Q: How does a binder grip a site where exposed leucines and loop backbone sit among charged side chains? The target here is a KaiB domain protein from Chloroflexota, and the binder is an 82-residue minibinder.

Target: MSKIVLQLYIAGHTPRAERAIGTLRRMIESELAGYECDLTIIDVLANPQQAEDQKILATPTLIKSSPPPYRRVIGDLSSVTDLLQVLNLPPKS

Starting binder: SPENELLREALGYIRWSVREFGRMVAEKRPGDDERIRKQFEGQRDFLEDFIAVAKRAGNEEVVREATRLLEFIKRAYPASLQ

Co-folded model of the target and the binder:
Amino acid sequence: MSKIVLQLYIAGHTPRAERAIGTLRRMIESELAGYECDLTIIDVLANPQQAEDQKILATPTLIKSSPPPYRRVIGDLSSVTDLLQVLNLPPKS
Amino acid sequence: SPENELLREALGYIRWSVREFGRMVAEKRPGDDERIRKQFEGQRDFLEDFIAVAKRAGNEEVVREATRLLEFIKRAYPASLQ
């Protein structure tokens, strides 16, 4: 069973960041209910070196680091349908 | 203050990221349009959020510098993609 590993990079806890977090938590609880998911929130203002190492040039940025393929979604994270398409998740078991 | 130092460190990171965007545009190849558009929109949103944070902190120096960086990416962004 593949674990879905996600990182969300934000720039402080602004209304834009809170909307992105809310969308992702809803997606995890609903569309991804059949998966084991791990979501980590990284604030680039508090973690600039980590953001630079991961080449985060804009926020919000969502990364699926596992399972393959690696995917990165930059900017508007408001559409769950679009997110699911870009993230290219494995079929549910 | 520690808050102002954090804002100045983040500004350093932001300057780096804006330079990288400028390089991305300058080295644009066929097929890069969507990538550049998404990068621009994300950086615009990031800078707007950062400016709002700096304004709430009362750090006018950071506000001015971040605003100049926001204007820079708007001018660097190819007119053909607008």

A: It has to cover greasy surface without stranding polar groups. Binder helix 1 lies against target P48, E52 and L57, while helix 2 reaches target R16, L45 and A58. All structures and rankings here are computed predictions, not laboratory measurements. Each mutant is built on and compared with the baseline, the best design so far.

Q: What does A10Y/Q43F/D45S do?

A: It ranks about level, so the baseline stays. Binder Y10 extends from target L45 to V44 and P48, but F43 loses the hydrogen bond to target L57's backbone, and S45 the salt bridge to target R16. Gains and losses may cancel.

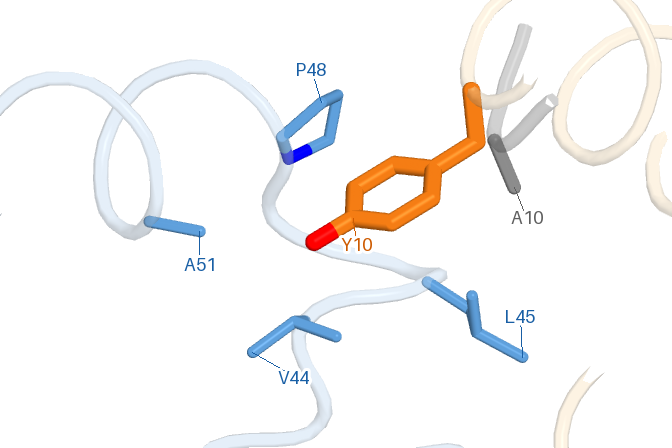
A10Y, old side chain gray and new orange, with target V44, L45, P48 and A51 in blue. Each close-up shows one of several predicted models, with close polar atoms joined by dashes; a bond that most other predictions lack is treated as absent in the text.

Q: And S17A/K38V/D49T?

A: It ranks far higher and becomes the baseline. In helix 2, V38 rests on target I74, which lysine only grazes, and T49 trades a salt bridge with target R16 for contact with L45. Binder A17 still meets target L57. Better nonpolar coverage is a plausible reason, though no single edit can take the credit.

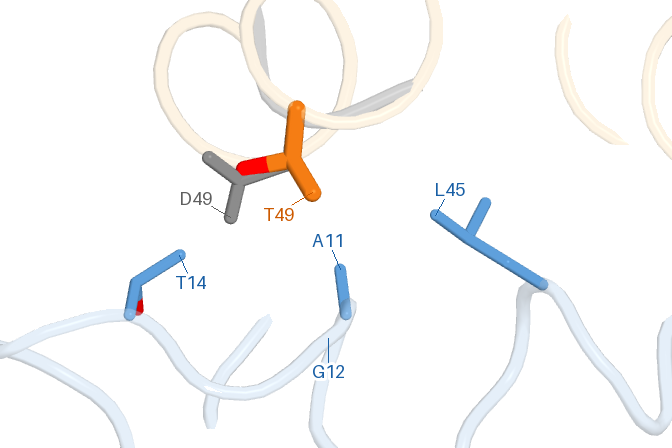
D49T near target T14 and L45, with the old binder laid onto the new pose.

Q: How about Y13F/Q39D?

A: Far lower, with no reliable placement of the binder. Baseline Y13 nestles among target V44, P48, A51, E52 and I56, hydrogen-bonding to I56's backbone. Phenylalanine lacks the hydroxyl, and aspartate brings charge where binder Q39 touches target I74. Either could be responsible.

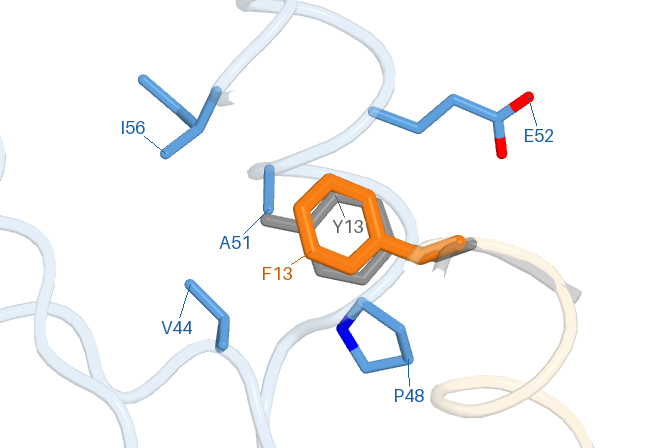
Y13F among target V44, P48, A51, E52 and I56.

Q: What happens with L6E?

A: This mutant ranks lower. Helix 1's L6 covers target A46 and P48, whereas glutamate merely brushes target L45. A carboxylate seems a poor match for that nonpolar patch.

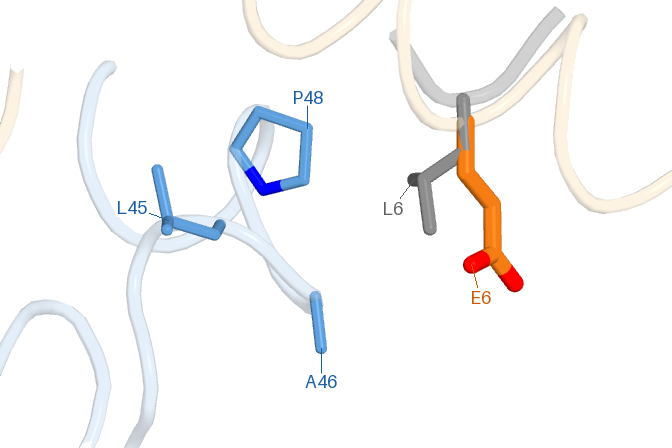
L6E beside target L45, A46 and P48.

Q: Where does Y13K/E20L land?

A: Far lower, and its binding arrangement is uncertain. The edits remove the binder's well-enclosed Y13 ring and change a side chain lying against target L57. Lysine probably fills the tyrosine's site poorly, but the pair leaves blame unresolved.

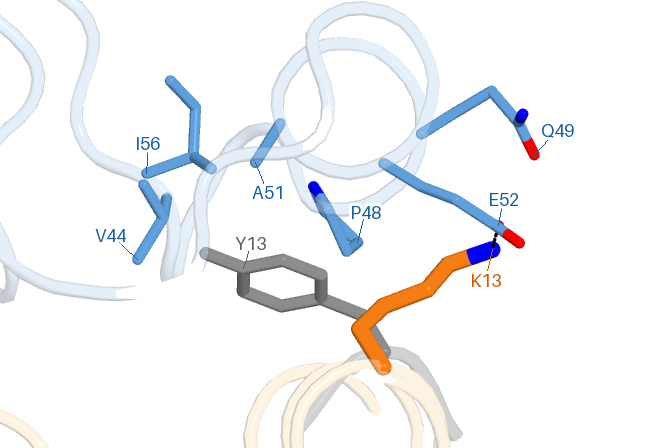
Y13K with target V44, P48, E52 and I56.

Q: And A17G/E20R?

A: It ranks far lower, without a dependable pose. In the baseline, both binder positions touch target L57. Glycine removes a methyl and can loosen a helix, while arginine reverses a charge; either might matter.

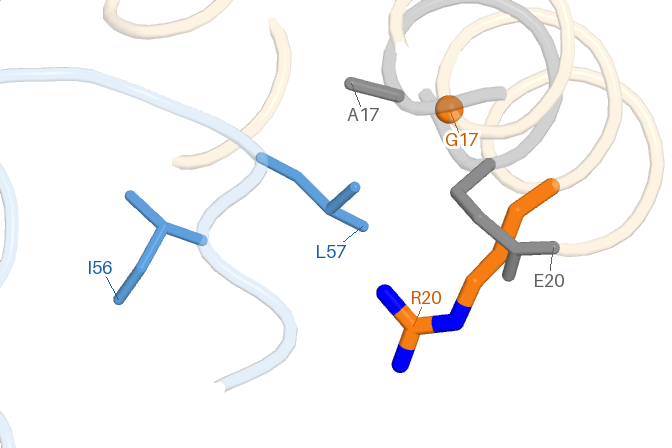
A17G and E20R near target I56 and L57.

Q: What about A17L/F50L?

A: The ranking is far lower. Both leucines keep their target partners, L57 and L45 respectively, yet binder A10 and Y13 lose target P48, and binder W16 loses target E52. Extra bulk at 17 may displace helix 1, though losing the ring at 50 could also contribute.

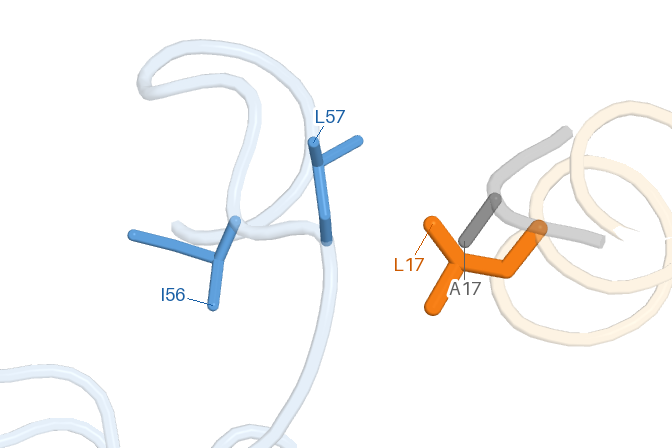
A17L beside target I56 and L57.

Q: How does L6I fare?

A: It ranks lower. Isoleucine only skims target L45 and P48, giving up leucine's fit against A46 and P48. Both side chains are greasy, so shape appears to matter too.

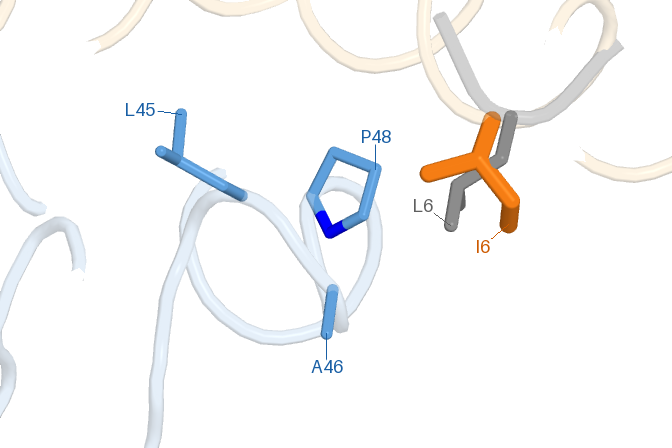
L6I with target L45, A46 and P48.

Q: And Q43Y/F46Y?

A: Far lower, with no trustworthy docking. Baseline Q43 hydrogen-bonds to target L57's backbone, and binder F46 sits against target A11, A58 and T59. Tyrosine might break that bond at 43 or push a hydroxyl into tight space at 46.

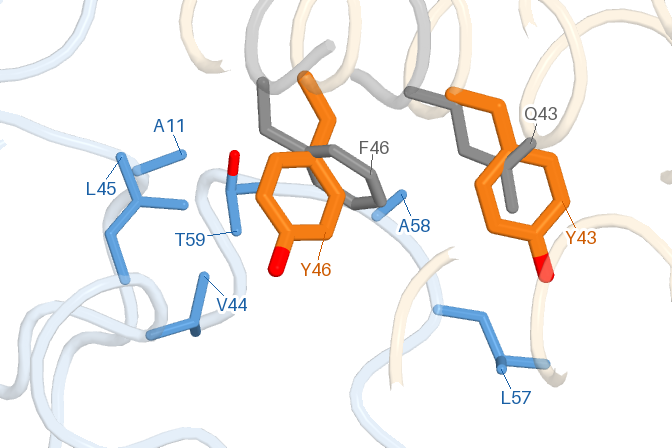
Q43Y and F46Y near target A11, L57, A58 and T59.

Q: What does D45L give?

A: A lower rank. Binder residue 45 lies against target R16 before and after, so the contacts don't explain it. Aspartate's negative charge may simply suit that arginine better.

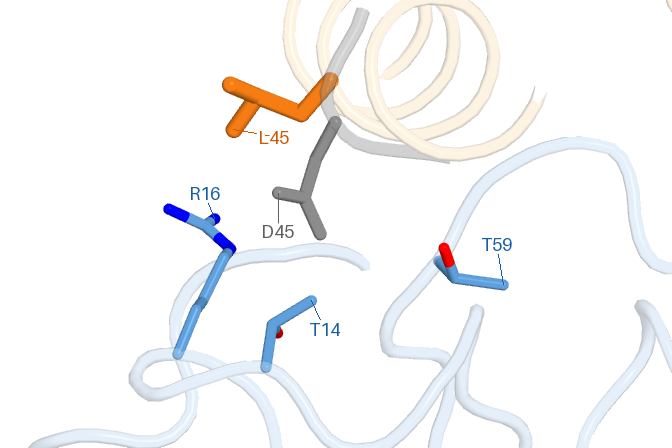
Binder D45L with target T14, R16 and T59.

Q: What about L6F/A17M?

A: That ranks far lower, and the prediction settles on no clear pose. Both helix 1 side chains grow, one facing target A46 and P48, the other target L57. Crowding at either spot is possible.

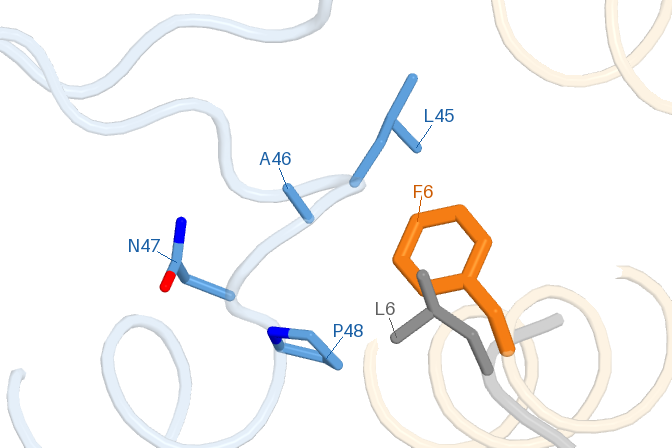
L6F beside target L45, A46, N47 and P48.

Q: And V53R?

A: It ranks higher and is carried forward. Valine at this helix 2 position has no consistent target partner. Arginine forms a salt bridge with target D43 and leans on target L45, so its reach and charge probably both help.

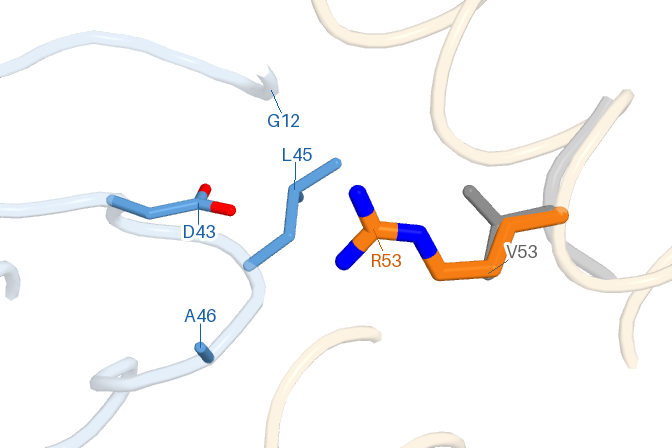
V53R with target G12, D43, L45 and A46.

Q: How does Y13H compare?

A: Far lower, with the binder no longer reliably placed. This edit isolates binder Y13. Histidine is aromatic and can hydrogen-bond, but it is shorter and more polar, and presumably cannot both fill the site and reach target I56's backbone.

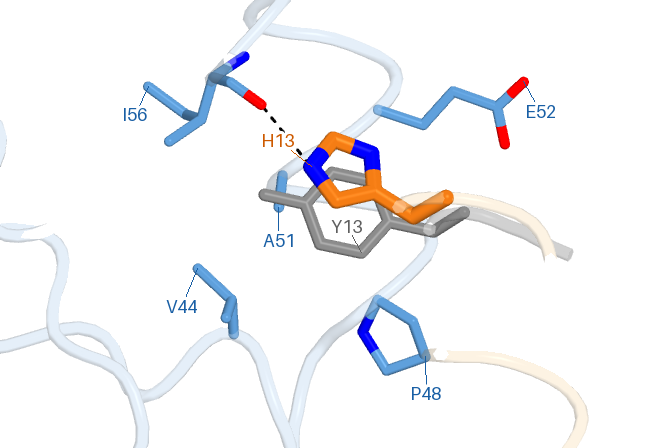
Y13H among target V44, P48, A51, E52 and I56.

Q: What comes of Q39V/T49V?

A: The pair ranks higher and joins the baseline. Binder V39 keeps target L57 but drops A58, V49 stays on target L45, and binder W16 shifts from target L57 to I56. Replacing polar groups beside leucines may help, though the two effects can't be separated.

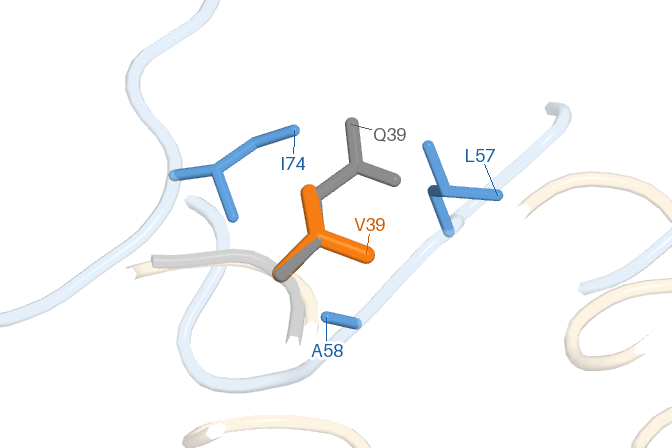
Q39V near target L57, A58 and I74.

Q: And V38I?

A: The rank is essentially unchanged, and V38 stays. Either side chain covers target I74, so the extra carbon seems to add little.

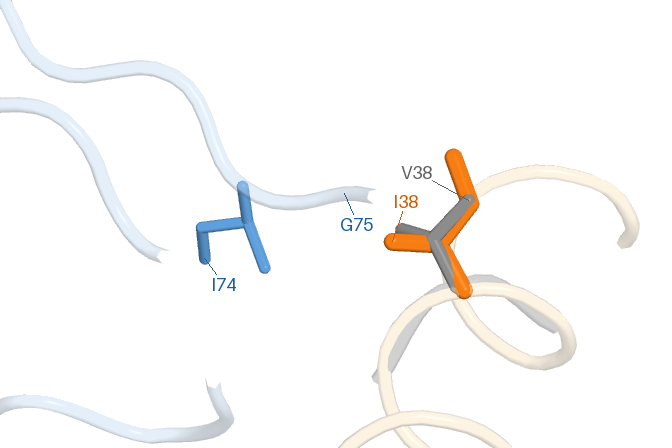
V38I beside target I74 and G75.

Q: What about Y13E/Q43L?

A: It ranks far lower, lacking a credible pose. The binder loses the side chains that hydrogen-bond to the backbone of target I56 and L57, including tyrosine's broad ring. Both edits could contribute.

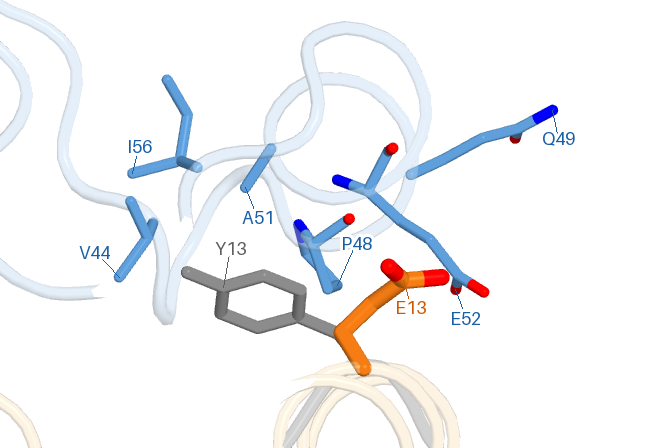
Y13E near target V44, P48, E52 and I56, with the mutant laid onto the earlier design's pose.

Q: How does E20K do?

A: About the same, so E20 remains. Lysine also lies against target L57, a residue that binder W16 regains and V39 loses. Charge here appears to matter little.

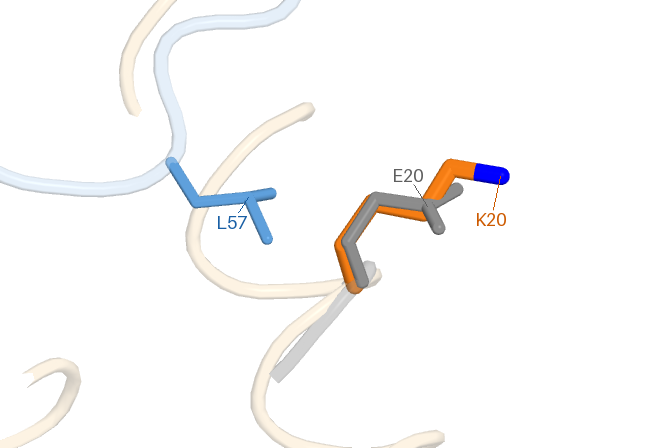
E20K beside target L57.

Q: And E9A?

A: It roughly ties and isn't kept. Both side chains hardly reach target P48, suggesting that this helix 1 position is peripheral.

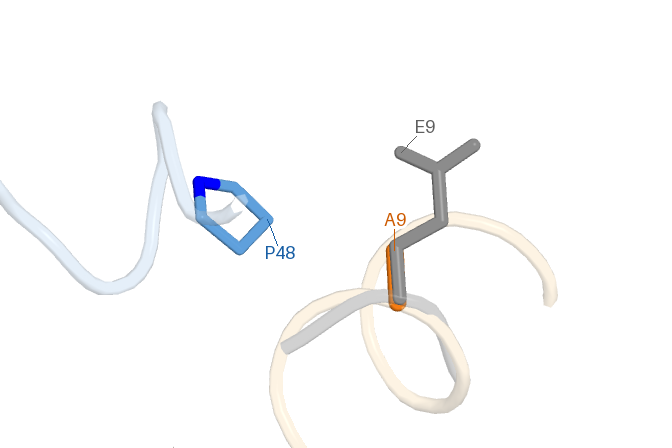
E9A beside target P48.

Q: Where does A10F/V39F rank?

A: Far lower. Binder F10 adds target V44 and L45, and F39 adds target A58 and I74. However, binder R53 loses its salt bridge, while L6 and W16 lose target A46 and I56 respectively. The rings may gain surface by disturbing the surrounding fit.

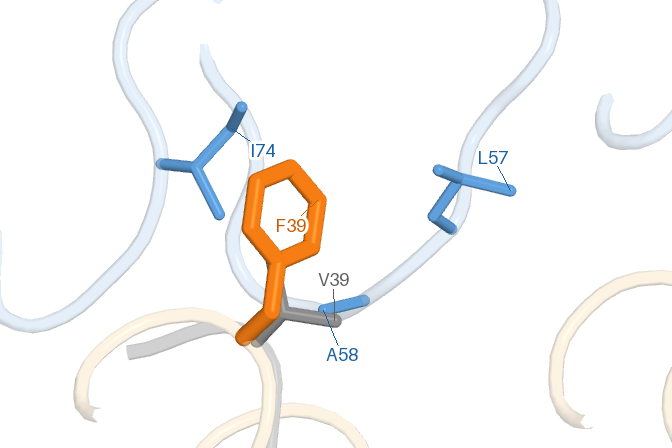
V39F with target L57, A58 and I74.

Q: Which design is best overall?

A: The one carrying S17A/K38V/Q39V/D49V/V53R, which ranks far higher than the start and has a confidently predicted interface.

Its sequence: SPENELLREALGYIRWAVREFGRMVAEKRPGDDERIRVVFEGQRDFLEVFIARAKRAGNEEVVREATRLLEFIKRAYPASLQ

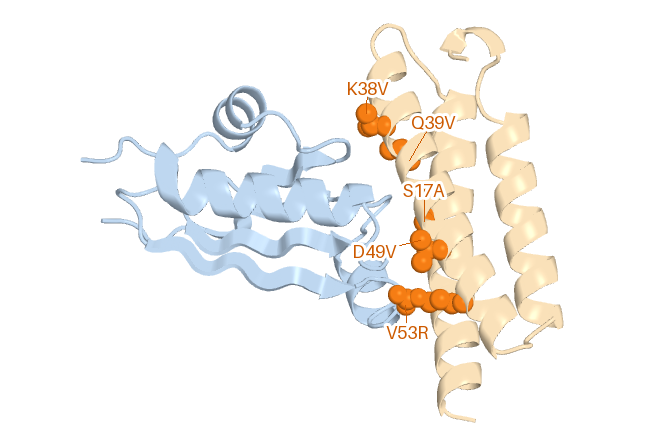
The final complex, target pale blue and binder pale orange, with side chains that differ from the start as orange spheres.

Q: So what does this target want from a binder?

A: On helix 1, the predictions favor tyrosine at 13, with its ring enclosed and a hydrogen bond to target I56's backbone, and leucine at 6 over target A46 and P48. Binder W16 covers target E52, K55 and I56. Alanine seems to suit 10 and 17, though those positions change only in combinations.

On helix 2, they favor compact nonpolar side chains at 38, 39 and 49, against target I74, L57 and L45 respectively. Binder F46 and F50 add aromatic packing, and Q43 bonds to target L57's backbone. Charges are favored where they have partners: binder D45 with target R16, and binder R53 with target D43.

Binder positions 9 and 20 allow some latitude. The predictions argue against replacing Y13, changing L6's shape or charge, making D45 greasy, and combining bulky edits just to touch more of the target.